# Side-chain replacements in a nanobody against SqdX

The starting design was a nanobody (VHH) modelled against the SqdX protein of an unclassified Faecalibacterium.

Target sequence, possibly a single domain: MTVEDRQKCRAALWHWKLIERQTDPRNLSWAQALRRTAAYYERRDPIRAGILKERYRRHRTEEQVLEELHIGRTTYQKANTDLMSTLAVYAAQEGAL

Starting nanobody: QVQLVESGGGLVQPGGSLRLSCAASGFTDNDYFVNWYRQVPGQGLEWVTSILIGVFDLYADSVKGRFTVSRDNPKSTVSLQMNSLKPEDTGVYYCMAEELDNTGVEHWGQGTQVTVSS

Here is the predicted structure of the unmutated complex.
Amino acid sequence: MTVEDRQKCRAALWHWKLIERQTDPRNLSWAQALRRTAAYYERRDPIRAGILKERYRRHRTEEQVLEELHIGRTTYQKANTDLMSTLAVYAAQEGAL
Amino acid sequence: QVQLVESGGGLVQPGGSLRLSCAASGFTDNDYFVNWYRQVPGQGLEWVTSILIGVFDLYADSVKGRFTVSRDNPKSTVSLQMNSLKPEDTGVYYCMAEELDNTGVEHWGQGTQVTVSS
Repeated sequence: MTVEDRQKCRAALWHWKLIERQTDPRNLSWAQALRRTAAYYERRDPIRAGILKERYRRHRTEEQVLEELHIGRTTYQKANTDLMSTLAVYAAQEGAL
Repeated sequence: QVQLVESGGGLVQPGGSLRLSCAASGFTDNDYFVNWYRQVPGQGLEWVTSILIGVFDLYADSVKGRFTVSRDNPKSTVSLQMNSLKPEDTGVYYCMAEELDNTGVEHWGQGTQVTVSS
């Protein structure tokens, strides 16, 4: 995954709730990719699912997320890289990337 | 230094159109996320629209179909075309840029007044 693709995925994660309210084809593709990403982790990985919820849907600060999930910064950074990689794969499949 | 300057505000009759511009300078690349907000009299700031060029355009429900956000030439300018304006669109319009590098830094313009009145 390129640096540019990671940055685009991060922007989509951050604006997830707004993207869901759009109706144009590109945003529908992003919304579906975001839903698939969340579904992939929901019952498989509570750390990554927790970051999706607390950081990207609730917009809590990084410090609040680390405290809520009881994780360190290194674990958080690895998890975010994984989230962006998974989202990039689904976004490409949906035609958003 | 990063700077944003809004322009194009004015007085217009209901049903009219205005085009706002947000000129950005001091950024080291063209990959930045631009947002438009408005301050409606007696209310807080309201998000209007956002653009990440080549990726997505986002609109609030209240402006969808009437407003279009786009990039103008030169590439450092983002425009907001506002059609079918209503009195409730009256307010001070601000542009705000976010850097994609996740620094959390927000850059705000000074705002431009839009008044929709008979």

Residues are numbered sequentially along each chain, not by an antibody scheme. All structures were computed, and every statement about binding is a prediction from those models rather than a measurement.

The nanobody sat against a largely helical surface. In CDR2, Leu52, Val55, Phe56 and Leu58 covered target residues Lys8, Ala11, Ala12, His15, Ile19 and Gln22, while the loop's backbone hydrogen-bonded to the target's Gln22, Arg26 and Asn27. Phe33 of CDR1 rested on target His15. From the framework, Trp47 met target Leu18 and Lys64 hydrogen-bonded to target Thr23.

Each design was compared with the best so far, called the reference.

## 1. Asp101 to Glu, Thr103 to Gln and Gly104 to Asp

Replacing these CDR3 residues together was predicted to be highly beneficial. None of the originals had steadily touched the target. Now Gln103 lay against target Arg10 and Trp14, Asp104 formed a salt bridge with target Arg55 and rested on Thr61, and Glu101 grazed Arg10. Longer or acidic side chains plausibly suited this basic patch, although no single replacement could be credited. This design became the reference.

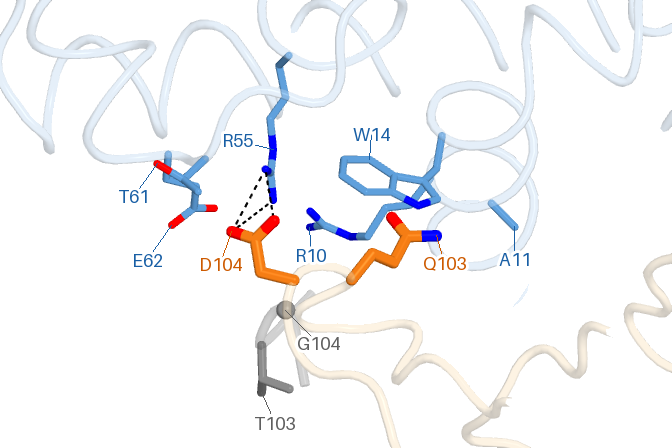
Thr103 to Gln and Gly104 to Asp near target Arg10, Trp14 and Arg55, with the old binder laid onto the new pose (old side chains gray, new orange, target blue). Dashes in these pictures mark polar contacts in a single prediction; the description keeps to bonds found in a majority of the models.

## 2. Asn102 to Leu

This CDR3 replacement was computed to be strongly unfavorable. Asn102 had only brushed target Arg55, and leucine made no lasting contact. So faint a contact hardly explained the size of the loss, though a nonpolar side chain may be ill suited beside arginine. Asn102 stayed.

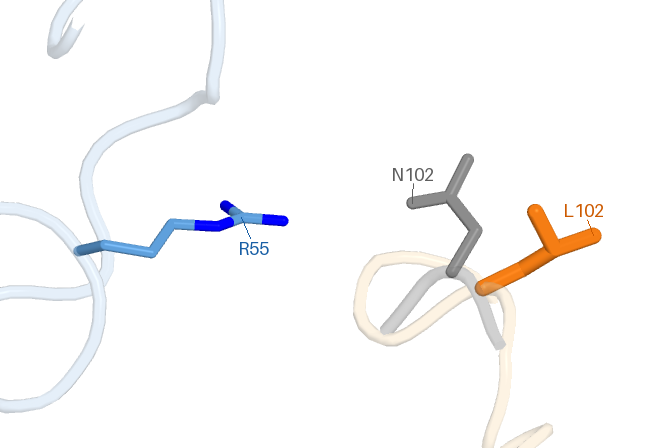
Asn102 to Leu, shown with target Arg55.

## 3. Asp57 to Pro and Asp104 to Glu

The pair was predicted to be neutral. In CDR2, proline lost the backbone hydrogen bond to target Asn27, and nearby Val55 lost its own to target Arg26. In CDR3, glutamate preserved the salt bridge with target Arg55 and lay against Trp14 instead of Thr61. Either acid could thus reach the arginine, but opposing effects of the replacements may have cancelled. Neither was kept.

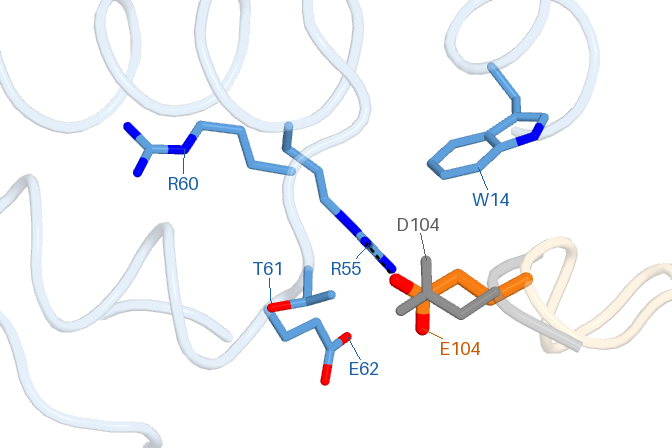
Asp104 to Glu among target Trp14, Arg55, Thr61 and Glu62.

## 4. Leu58 to Trp

With tryptophan at this CDR2 position, the nanobody was much less likely to bind, by the model. Leucine had fitted against target His15, Ile19 and Gln22. Tryptophan kept Ile19 but shifted to Ala11 and Ala12, hydrogen-bonding to Asn27. The backbone bonds from binder Val55 and Asp57 disappeared, suggesting that the bulky ring displaced the loop. The reference was unchanged.

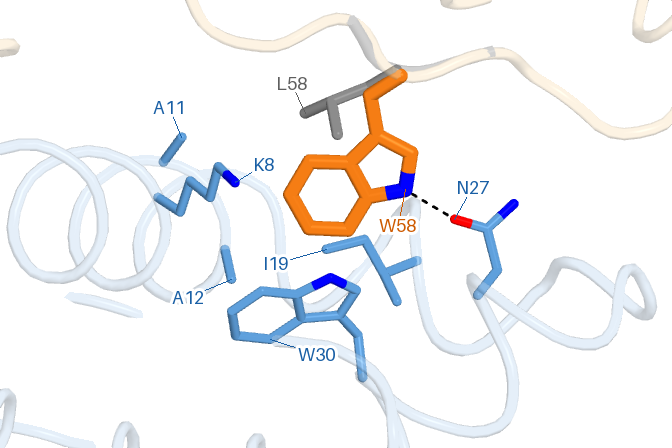
Leu58 to Trp near target Ala11, Ala12, Ile19 and Asn27, with the old binder laid onto the new pose.

## 5. Ile53 to Val and Glu106 to Arg

This design outperformed the reference in silico. Position 53 in CDR2 had no steady contact before or after, and Arg106 in CDR3 only skimmed target Trp14. Elsewhere, binder Glu101 and Asn102 gained hydrogen bonds to target Gln7 and Arg55, respectively. The benefit may therefore have come indirectly, through a better-seated CDR3. Both replacements were carried forward.

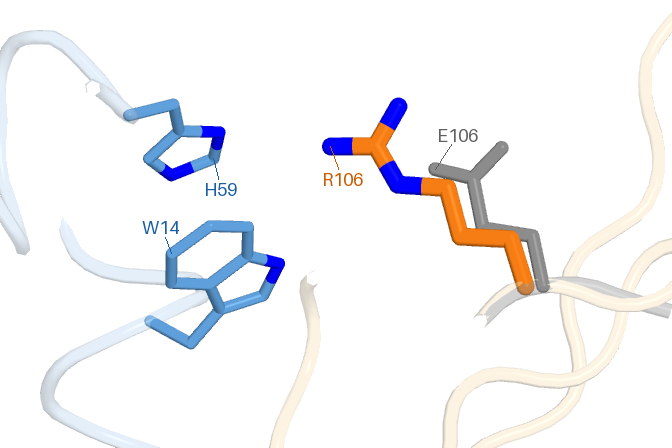
Glu106 to Arg beside target Trp14 and His59.

## 6. Leu100 to Ala

Shortening this CDR3 side chain was predicted to be harmful. Alanine retained the backbone hydrogen bond to target Arg10 but gave up leucine's packing against Gln7. Hydrogen bonds from binder Asp57 to target Asn27 and binder Glu98 to target His15 also vanished, so the cost could not be assigned simply to size. Leu100 remained.

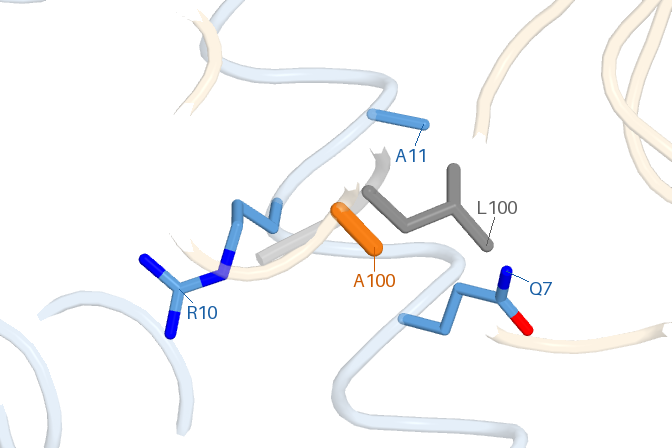
Leu100 to Ala near target Gln7, Arg10 and Ala11.

## 7. Gln103 to Phe

An aromatic ring here was predicted to be harmless but no improvement. Like glutamine, phenylalanine lay on target Arg10 and Trp14, and it also reached Ala11. Neighboring Asn102 lost its hydrogen bond to target Arg55, perhaps offsetting the extra packing. Gln103 was retained.

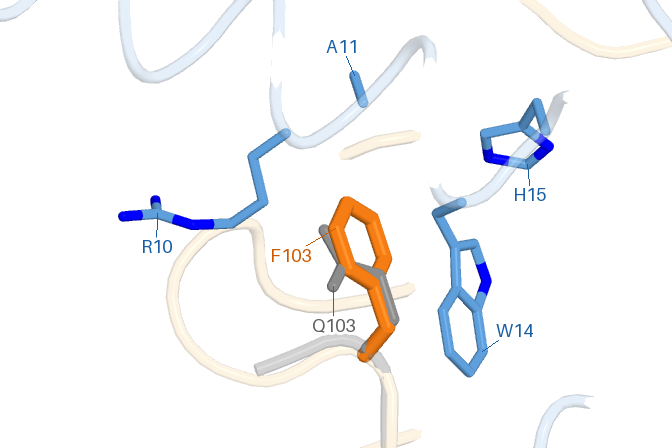
Gln103 to Phe against target Arg10, Ala11 and Trp14.

## 8. Glu98 to Ser

The model rated this CDR3 replacement as deleterious. Glutamate had hydrogen-bonded to target Trp14 and His15, whose ring nitrogens can donate to a carboxylate. Serine, presumably too short, made no steady contact. Binder Phe56 also slipped off target Ala12, Ile19 and Trp30, and a new salt bridge from binder Asp61 to target Arg21 did not compensate. Glu98 stayed.

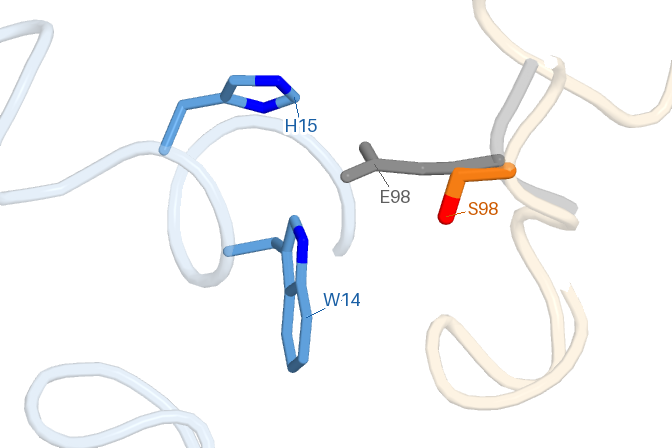
Glu98 to Ser, shown with target Trp14 and His15.

## 9. Asn102 to Arg

The arginine design underperformed in silico. Asn102 had been hydrogen-bonded to target Arg55, whereas arginine found no stable partner, and binder Asp104 lost its hold on target Thr61 and the Glu62 backbone. Charge repulsion was possible, but the leucine result suggested a broader preference for a small polar side chain. The replacement was dropped.

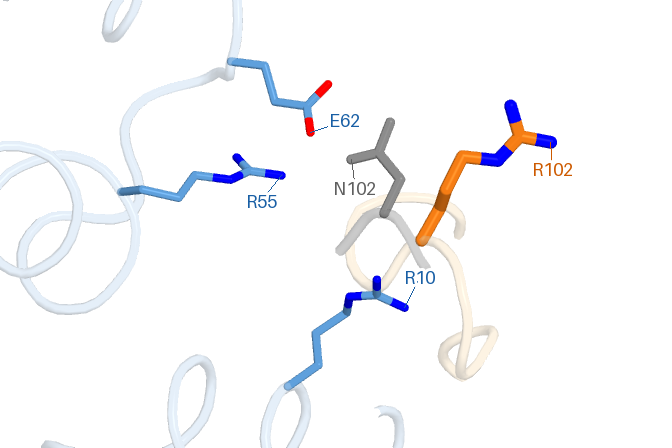
Asn102 to Arg near target Arg10, Arg55 and Glu62.

## 10. Tyr59 to Arg

This CDR2 replacement was computed to be unfavorable. The backbone hydrogen bond to target Gln22 survived, so the local contact did not explain the result. Binder Lys64 switched from the backbone of target Arg21 to Thr23, and binder Asp104 lost its bond to the target Glu62 backbone, hinting at a small shift in pose. Tyr59 was kept.

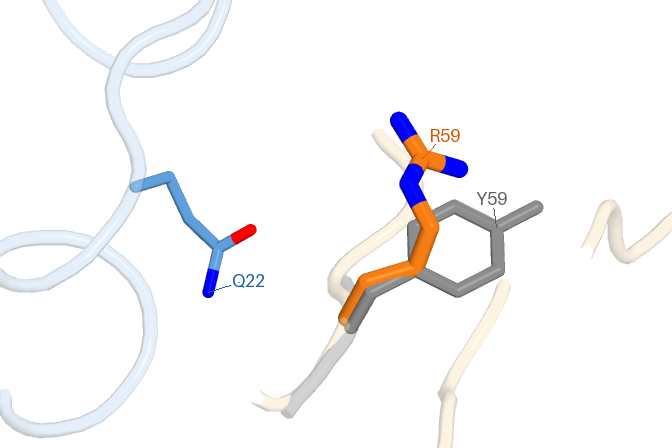
Tyr59 to Arg beside target Gln22.

## 11. Leu58 to Phe

Phenylalanine at position 58 was predicted to be very harmful. It still touched target His15 and Ile19 but no longer Gln22. Around it, binder Phe33, Val55 and Phe56 lost packing against target His15, Trp30 and Ala12, respectively. Together with the tryptophan result, this suggested a site that fitted branched leucine better than a rigid ring. The reference stood.

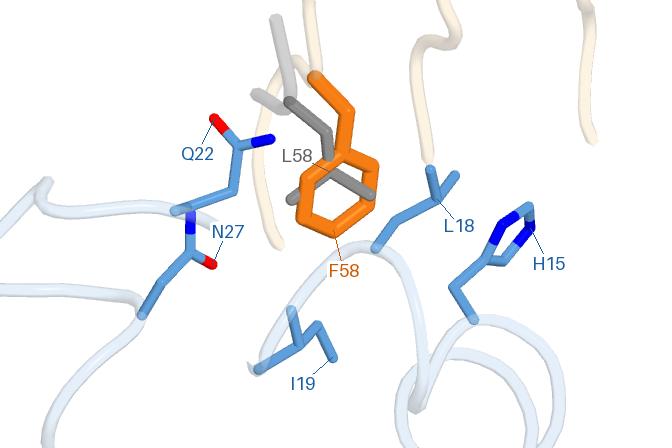
Leu58 to Phe among target His15, Ile19 and Gln22.

## 12. Val55 to Leu, Phe56 to Trp and Asn102 to Tyr

The combination fell far short of the reference in silico. Leu55 lost valine's packing on target Lys8 and Trp30 and its backbone bond to Arg26. Trp56 exchanged target Ile19 for Arg26, and Tyr102 lacked the hydrogen bond to target Arg55. Earlier results made position 102 a suspect, but the contributions could not be separated. All were discarded.

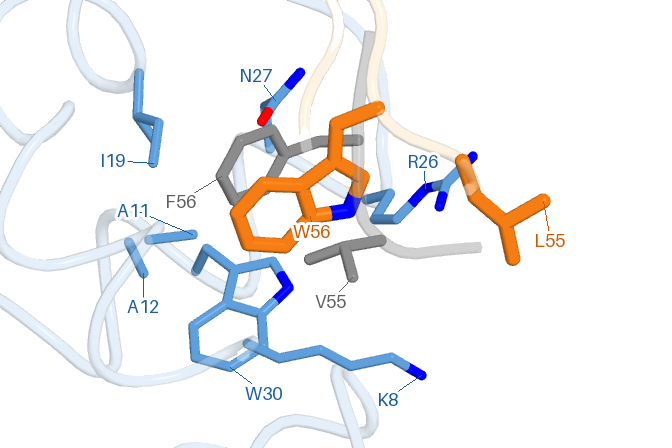
Phe56 to Trp and Val55 to Leu near target Lys8, Ile19, Arg26 and Trp30.

## 13. Asp57 to Thr

Threonine at this CDR2 position was predicted to be helpful. The backbone hydrogen bond to target Asn27 persisted. Binder Leu52 gained packing on target Ala11 and His15, and binder Asp31 bonded to target Gln7, while Val55 and Glu98 of the binder lost contacts. These mixed changes offered no clear explanation, though a β-branched residue might have steadied the loop. This became the reference.

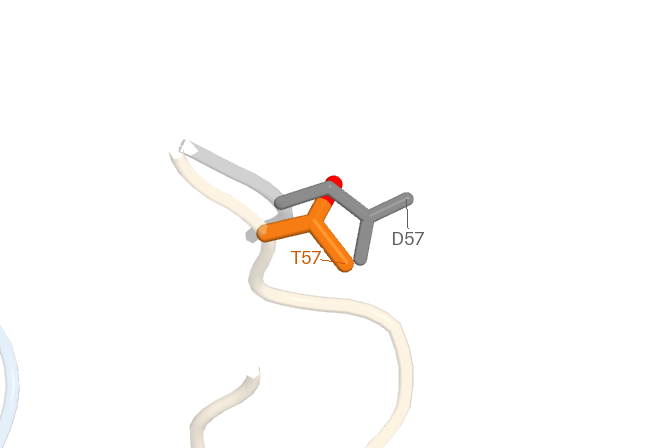
Asp57 to Thr, with no target residue near enough to be drawn.

## 14. Leu100 to Ser

With serine, the nanobody was more likely to bind, by the model. Leucine's packing on target Gln7 and Arg10 and its backbone bond to Arg10 gave way to glancing contacts, but binder Glu98 regained its hydrogen bond to target His15. Since alanine had underperformed in an earlier reference, smallness alone was no explanation. The hydroxyl may have suited the polar surroundings. Ser100 was carried forward.

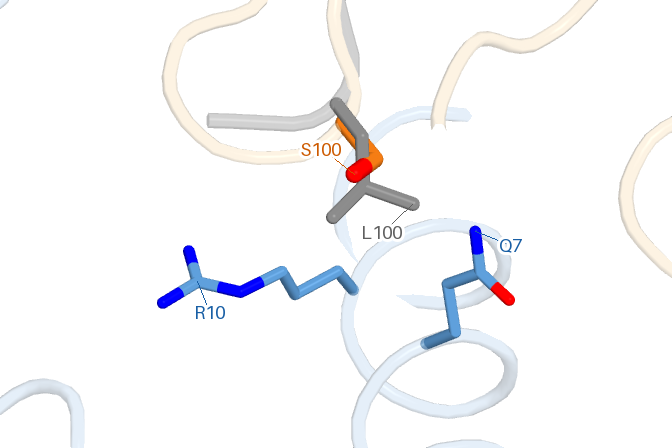
Leu100 to Ser beside target Gln7 and Arg10.

## 15. Phe56 to Trp

On its own, this replacement was predicted to be neutral. Tryptophan covered the same target residues as phenylalanine (Lys8, Ala11, Ala12, Ile19 and Trp30) and added a hydrogen bond to Asn27. The site apparently accepted either ring, suggesting that design 12 had suffered from its other replacements or their combination. Phe56 remained.

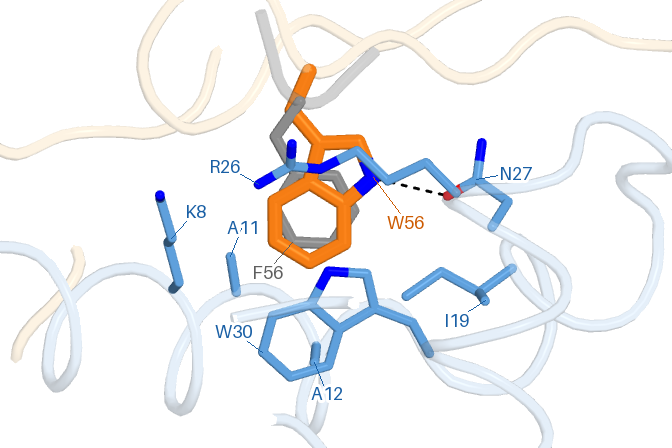
Phe56 to Trp against target Ala11, Ala12, Ile19, Asn27 and Trp30.

## 16. Glu101 to Asn

Removing this CDR3 charge made no appreciable difference in silico. Glutamate had formed a salt bridge with target Arg10, which asparagine only grazed. The bridge seemed to contribute little, as is common when ion pairs compete with water. The reference kept Glu101.

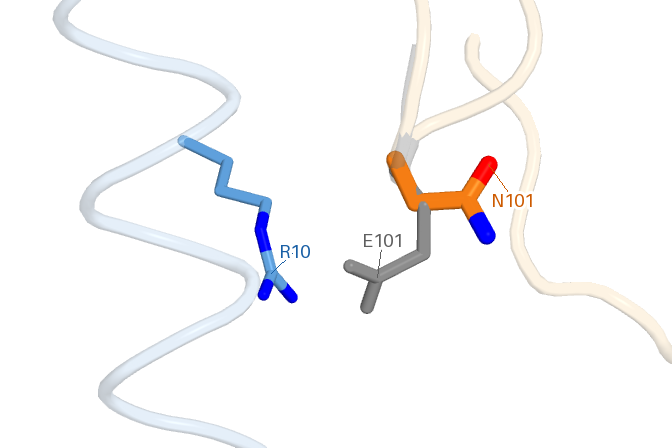
Glu101 to Asn, shown with target Arg10.

## What the predictions favor

The best overall was design 14, which far outperformed the start in silico and had a confidently predicted interface. It carried Val53, Thr57, Ser100, Glu101, Gln103, Asp104 and Arg106.

Final nanobody: QVQLVESGGGLVQPGGSLRLSCAASGFTDNDYFVNWYRQVPGQGLEWVTSILVGVFTLYADSVKGRFTVSRDNPKSTVSLQMNSLKPEDTGVYYCMAEESENQDVRHWGQGTQVTVSS

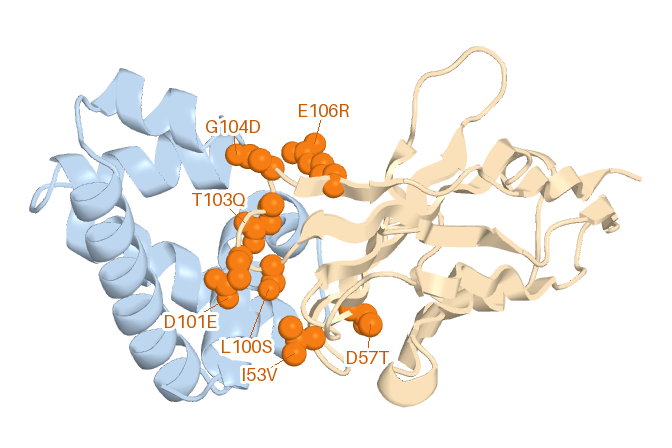
The final complex, with the target pale blue, the binder pale orange and side chains differing from the start as orange spheres.

The predictions favor a hydrophobic CDR2 over the target's Ala11, Ala12, His15, Ile19 and Trp30, with an aromatic ring at binder position 56 and leucine at 58. Threonine is preferred to aspartate at 57, and tyrosine to arginine at 59. The backbone at both positions bonds to the target, at Asn27 and Gln22 respectively.

In CDR3, they favor polar side chains: glutamate at 98 to reach target His15, serine at 100, and asparagine at 102 with an acid at 104 to engage target Arg55. Position 103 accepts glutamine or phenylalanine against target Trp14, and the charge at 101 appears dispensable. The replacements to avoid, by the model, are aromatic rings at 58, bulkier residues at 102, serine at 98 and alanine at 100.